# Side-chain chemistry at a minibinder interface

This site asks a binder to cover aromatic side chains while accommodating the charged and polar groups around them. It belongs to a pyridoxamine 5'-phosphate oxidase N-terminal domain-containing protein, and the binder is a 92-residue helical minibinder. All structures and effects on binding come from computation, not from experiment.

Target sequence: MTITDPPRTPEQRRREVLERLERETDVWVATADAEGAPCMVALWFVWDGEAVWVSTRATNPTGRNLREQGRARLALGDTRDVVLIDGAAEAFTAREVPDAAVEAFLAKTGWDPRAERAAYAFFRVRPRAVQAWHGVRELPQRHLMKEGKWLV

Starting binder: MLENLTVPEMLEVPDDVDPASFIKVLKRFAKLVKKRQKEEGYLPTPDELEMLKKAQRYYRENADKMTKEQLAEFQALMSELHILLMGAQDEQ

Predicted structure:
């Protein structure tokens, strides 16, 4: 992208966001505890068409924060091609998680979180807001989703 | 030859190598990760993280070409590598 190229349309950006959610396997997960202390880790994820699924040990700081605060900000890994997702998180034990989510993890990553000796929890993060932009000219229209609904 | 690669050399293995060969590379990789962690500490190196990404990409593109035994072995190796390389990032 050069400085003279027009900004991508919001529709192009939505399409590219969805393509990245299908293709990519790592997401930064930002959470905070009740006192606002931040935690940020990279986790493997799957996109099921409606939500981002992550899994981590139930006792890890991120696992506790997701369970207790029910929210996260997610970031894909390229700071020059920004995708931010604010989402509502719901926790599932290994017994509660839908088989389809586990199968999606296996298909995408080759990793079965239920096979771990430590108790892993699963988290469904439903997007509430989505931003996508690269370059300052895309900032005015960076919002692609608000209140859980795509604007385009 | 595949059992003697270093991690940087593993990054150069062709993306279209057969599953049996890639599984040999992945077994070697797991051994090297465990050795390095015992000797130098548990945090992953950049090359190890890149090799894990390469393994995920290979899996996504070639799982349908694997026998059931190869698929199970690959998945077991990926699960082990996730514990070794990704589990440490959230243990504060």
């Amino acid at each position: 992208m050069t400085i003279t190229d027009p900004p991508r349309t919001p529709e192009q950006r939505r399409r590219e966001v969805l393509e990245r959610l299908e293709r990519e396997t790592d997401v930064w997960v930002a959470t905070a505890d009740a006192e606002g202390a931040p935690c940020m880790v990279a986790l493997w994820f799957v996109w099921d068409g409606e939500a981002v699924w992550v899994s981590t040990r139930a006792t890890n700081p991120t696992g506790r924060n997701l369970r207790e605060q029910g929210r996260a900000r997610l970031a894909l890994g390229d700071t020059r091609d920004v995708v931010l997702i604010d989402g509502a998180a719901e926790a599932f034990t290994a017994r509660e998680v839908p088989d389809a989510a586990v199968e999606a993890f296996l298909a995408k990553t080759g990793w079965d979180p239920r096979a771990e000796r430590a108790a892993y929890a699963f988290f469904r993060v439903r997007p509430r807001a989505v931003q996508a932009w690269h370059g300052v000219r895309e900032l005015p229209q960076r919002h692609l989703m608000k209140e859980g609904k795509w604007l385009v | 030859m595949l059992e003697n690669l270093t991690v940087p050399e593993m990054l150069e293995v062709p993306d279209d190598v057969d599953p049996a060969s890639f599984i040999k590379v992945l077994k070697r990789f797991a051994k090297l990760v465990k050795k390095r962690q015992k000797e130098e500490g548990y945090l992953p190196t950049p090359d190890e993280l890149e090799m894990l990404k390469k393994a995920q990409r290979y899996y996504r593109e070639n799982a349908d070409k694997m026998t059931k035994e190869q698929l199970a072995e690959f998945q077991a190796l990926m699960s082990e590598l996730h514990i070794l390389l990704m589990g440490a990032q959230d243990e504060q």

Target residues are labelled as such, and all others belong to the binder. Binder helices 3 and 4 form the starting interface, both touching target W44. Each design modifies the current lead, initially the starting binder, and its edits carry forward only if it becomes the new lead.

## Target W44, R57 and their surroundings

Versus the starting binder, R60L/Q75I/M86R is probably the weaker binder. The edits remove R60 of helix 3, which hydrogen-bonds to the backbone of target E22 and R23, along with Q75 and M86 of helix 4, which rest on target L106 and W44 respectively. The variant cannot be placed reliably on the target, so its contacts are unknown, and no single edit can be blamed.

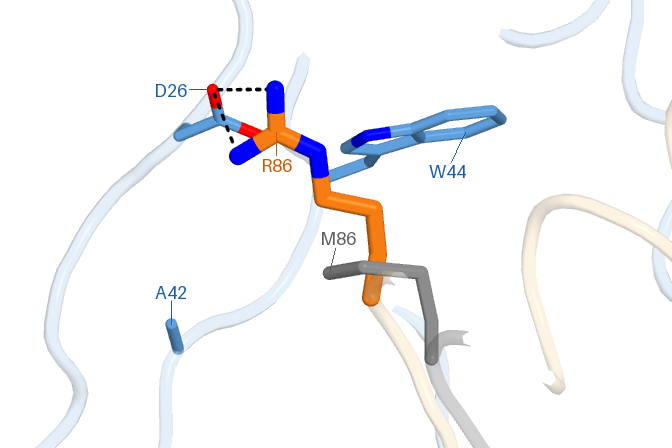
M86R is shown with the old side chain in gray, the new one in orange, and target D26, A42 and W44 in blue. Here and below, any dashes link polar atoms that lie close in one sampled model; the text follows the consensus of the predictions, so the two can differ.

A72K/I83D makes for a better predicted binder and becomes the current lead. Both positions lie in helix 4, although 72 makes no lasting target contact. Where I83 only leans on target E116, D83 adds a salt bridge to target R57 and a hydrogen bond to target Y120. These plausibly outweigh the repulsion from target E116, though neither edit is tested alone.

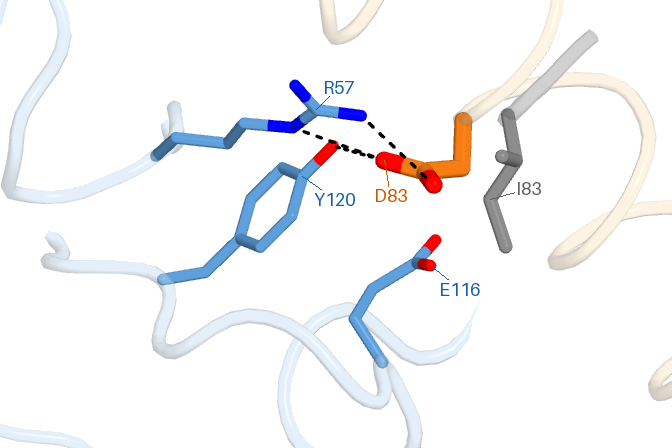
I83D is shown with target R57, E116 and Y120.

The H82N variant is predicted to bind worse. In helix 4, H82 lies against target W44, W111 and Y120, whereas asparagine keeps only the tryptophans. The histidine ring probably fills this aromatic patch better than a small amide does.

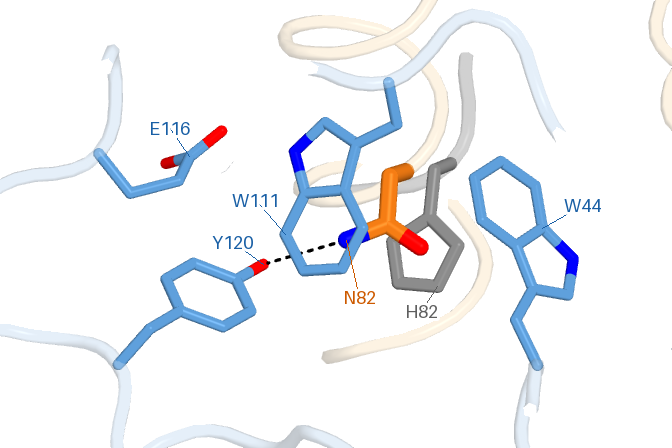
H82N is shown with target W44, W111, E116 and Y120.

Compared with the current lead, Q56G/Q75F/D83I binds far more weakly in the model. Glycine deletes the helix 3 side chain that hydrogen-bonds to target T25 and touches target W44. Phenylalanine adds bulk where Q75 meets target L106 and G110, and isoleucine cannot form the polar bonds of D83. No dependable bound structure emerges to distinguish these possible costs.

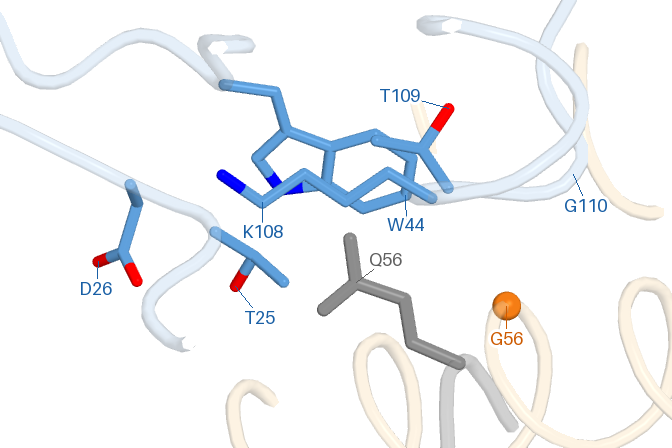
Q56G is shown with target T25, D26, W44, K108, T109 and G110.

The expected effect of D83I/E91Q on affinity is detrimental. I83 still touches target E116 but gives up the bonds to target R57 and Y120. In the loop after helix 4, Q91 only grazes target R57, with which E91 forms a salt bridge. Leaving this arginine without either acidic partner is a likely cause.

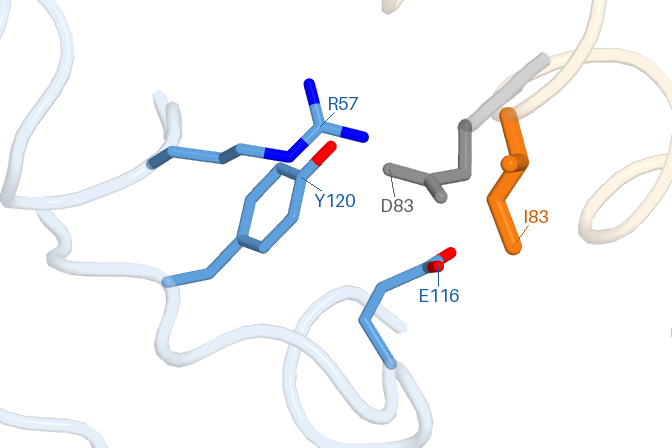
D83I is shown with target R57, E116 and Y120.

D83S/Q89L leaves predicted affinity about unchanged, and the current lead stays. Serine loses the bonds to target R57 and Y120 but replaces repulsion from target E116 with a hydrogen bond, and H82 also bonds to that glutamate. Near the end of helix 4, L89 loses the contact of Q89 with target V41 and its hydrogen bond to the backbone of target A42. Gains and losses may cancel.

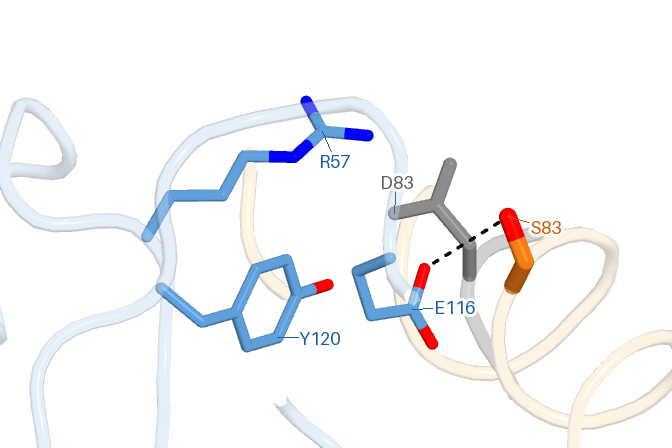
D83S is shown with target R57, E116 and Y120.

## The supporting scaffold and the end of helix 4

F29L is probably a stronger binder than the current lead, and replaces it. Neither residue at this helix 2 position stays in contact with the target. Elsewhere, M78 gains contact with target W111 and D83 settles against target Y120, while Q75 leaves target G110. The smaller side chain may adjust how the helices sit together, but the contacts offer no direct explanation.

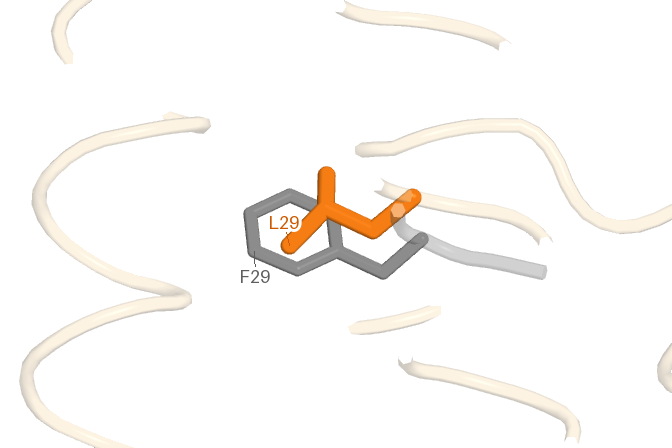
F29L is shown with no target residue close enough to draw.

Q89L alone makes for a worse predicted binder. In this lead Q89 only brushes target A42, and leucine similarly brushes target V41, a difference that explains little. The newly gained packing of M78 and D83 against target W111 and Y120 disappears, suggesting an indirect effect along helix 4.

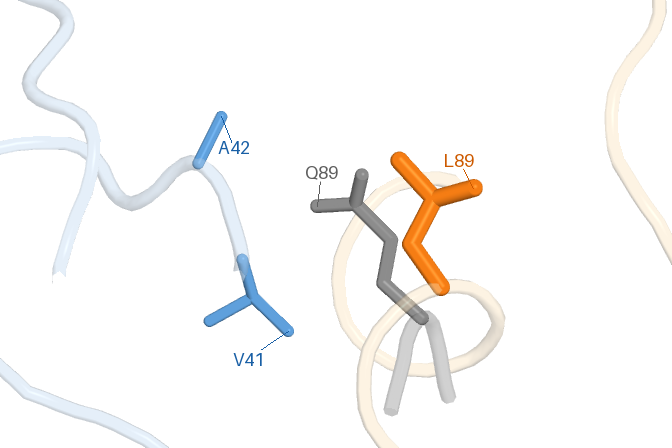
Q89L is shown with target V41 and A42.

The L77A/E80I/E91A design is predicted to bind better and is carried forward. Positions 77 and 80 in helix 4 have no persistent target contact before or after. A91 trades the salt bridge to target R57 for faint contact with target R57, N60 and P61, while Y59 gains contact with target L106. The source of the improvement is unclear, but the E91 bridge appears dispensable with D83 present.

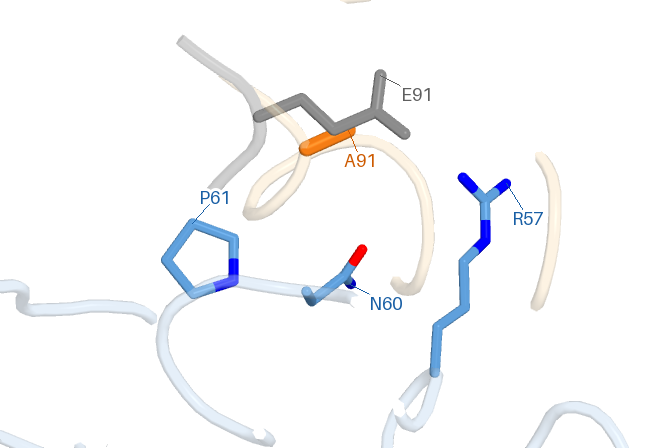
E91A is shown with target R57, N60 and P61.

## Polar contacts along helices 3 and 4

Relative to the current lead, L52F/Q56I/D90E is computed to bind more weakly. In helix 3, F52 and I56 both keep contact with target W44, but I56 loses target T25 and T109, and the salt bridge from K53 to target D26 breaks. In helix 4, E90 preserves the hydrogen bonds of D90 to target T62. The lost polar contacts of helix 3 thus seem the likelier cost.

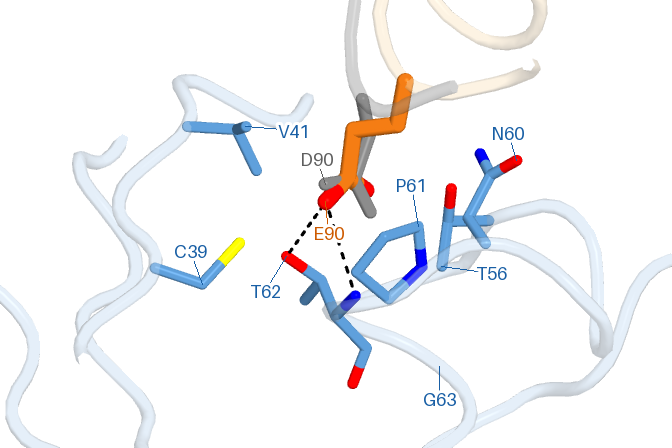
D90E is shown with target residues including V41, N60, P61 and T62.

The predicted effect of S79V/D83Q is detrimental. In helix 4, valine rests against target A115 and E116, which serine only skims. Neutral Q83 loses the bonds to target R57 and Y120 and, unlike serine at 83, forms no hydrogen bond to target E116. The added packing apparently fails to compensate.

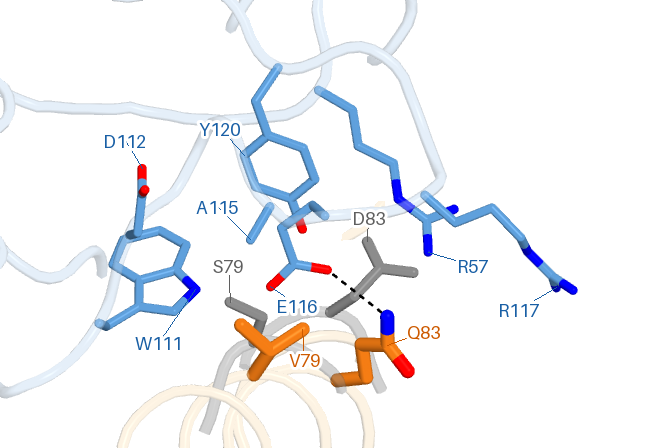
S79V/D83Q is shown with target residues including R57, A115, E116 and Y120.

Q75M/D83V/A88M greatly decreases modelled affinity. Among these helix 4 positions, M75 retains contact with target L106, and M88 loses the marginal contact of alanine with target R57. V83 bonds to neither target R57 nor target Y120. A nonpolar, β-branched residue probably suits both this charged patch and the helix poorly, although the other edits may contribute.

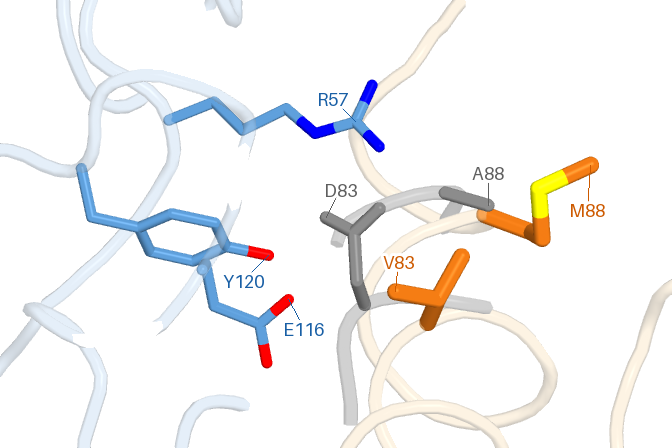
D83V/A88M is shown with target R57, E116 and Y120.

Versus the current lead, Q56S/Q89V is probably much the weaker binder. Serine still touches target W44 and T109 but loses the hydrogen bond to target T25, presumably because it is too short. V89, like glutamine, makes only glancing contact, and H82 parts from target Y120. Either edit could be responsible.

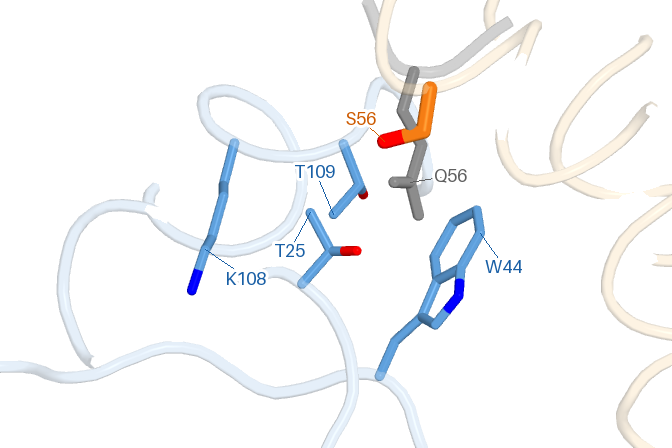
Q56S is shown with target T25, W44, K108 and T109.

Applied to this newer lead, Q89L makes for a far worse predicted binder. The faint contact with target A42 vanishes, as do the bonds from K53 to target D26 and from R60 to the backbone of target K108. Local contacts do not explain so large a penalty, which may reflect a shift in how the binder sits.

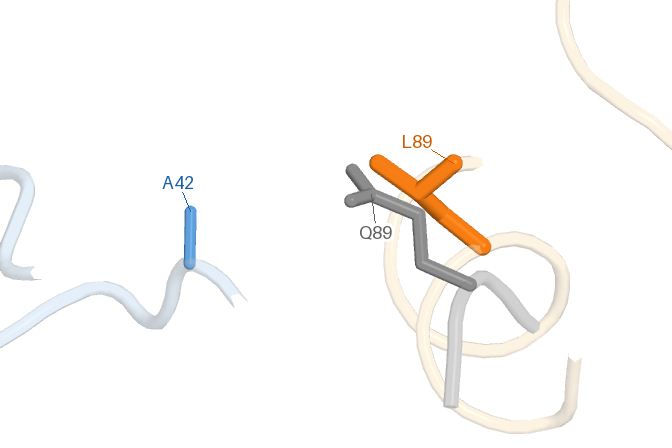
Q89L is shown with target A42.

## Helix 3 and the edges of the interface

The P46A variant is expected to bind about as well as the current lead and is not kept. Neither proline nor alanine holds a target contact at this helix 3 position. K53 separates from target D26 and Y59 from target L106, suggesting that neither contact is essential.

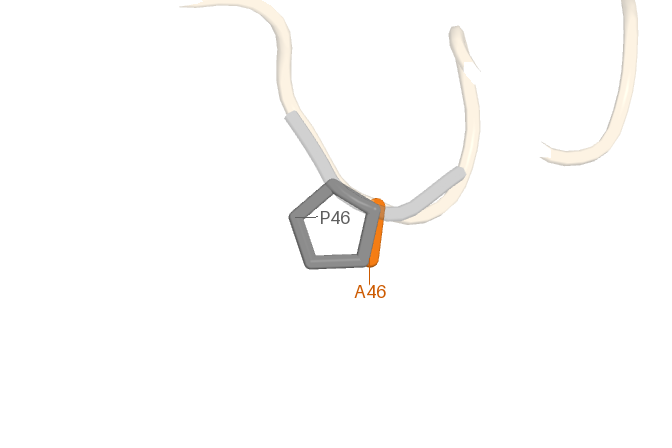
P46A is shown with no target residue near enough to draw.

Compared with the current lead, E50A/G87A binds more tightly in the model and takes its place. Position 50 in helix 3 has no stable target contact either way, though nearby K53 gains a hydrogen bond to target T25. A87 keeps the backbone hydrogen bond of glycine to target N60 and adds packing against target R57. Its methyl group may fill a small gap and steady helix 4, but the edits are not separated.

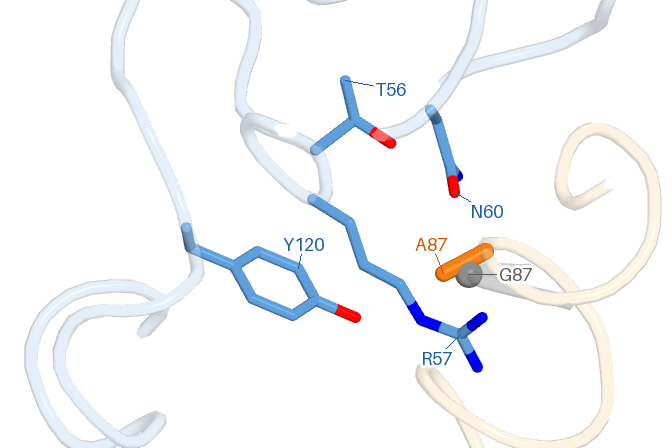
G87A is shown with target T56, R57, N60 and Y120.

The computed effect of R60W on affinity is strongly detrimental. R60 lies along target K108 and hydrogen-bonds to its backbone, whereas tryptophan hardly reaches it. A rigid indole probably cannot reproduce the reach and bonding geometry of arginine, and new contacts from Y59 to target L106 and A107 do not make up the difference.

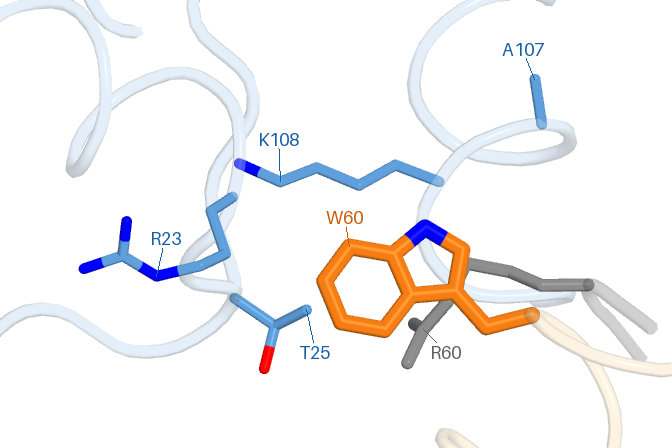
R60W is shown with target R23, T25, A107 and K108.

## The interface as a whole

The best design carries F29L/E50A/A72K/L77A/E80I/I83D/G87A/E91A. It is predicted to bind far better than the starting binder, through a confidently modelled interface.

Final binder: MLENLTVPEMLEVPDDVDPASFIKVLKRLAKLVKKRQKEEGYLPTPDELAMLKKAQRYYRENADKMTKEQLKEFQAAMSILHDLLMAAQDAQ

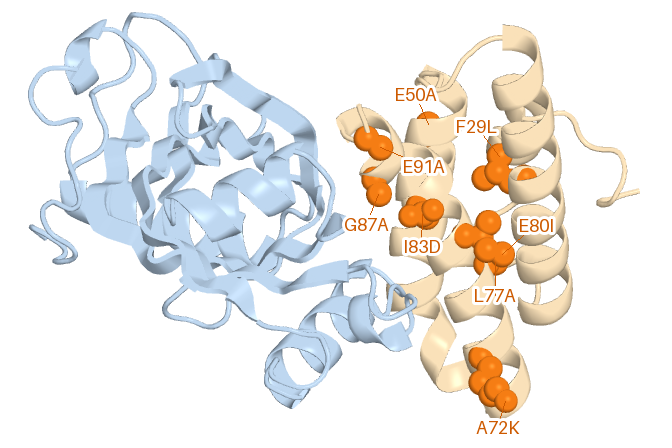
The final complex is shown with the target in pale blue, the binder in pale orange, and side chains that differ from the start as orange spheres.

The predictions favor a binder that covers target W44 with nonpolar side chains, here L52, M78 and M86, and sets a histidine at 82 among target W44, W111 and Y120. Y59 and Q75 extend this surface to target G110 and L106 respectively, and an acid at 90 hydrogen-bonds to target T62. Of these positions, only 82 is tested alone.

Around that center, the favored designs supply matched polar partners: glutamine at 56 for target T25, arginine at 60 for the backbone of target K108, and aspartate at 83 for target R57 and Y120. Serine at 83 is tolerated in one combination, and alanine at 87 accompanies a gain. Leucine at 29 and glutamine at 89 are preferred despite little or no direct contact.

The predictions argue against asparagine at 82, tryptophan at 60 and leucine as a lone edit at 89. With less certainty, because the edits come in groups, they also disfavor shorter or nonpolar side chains at 56 and isoleucine, valine or glutamine at 83.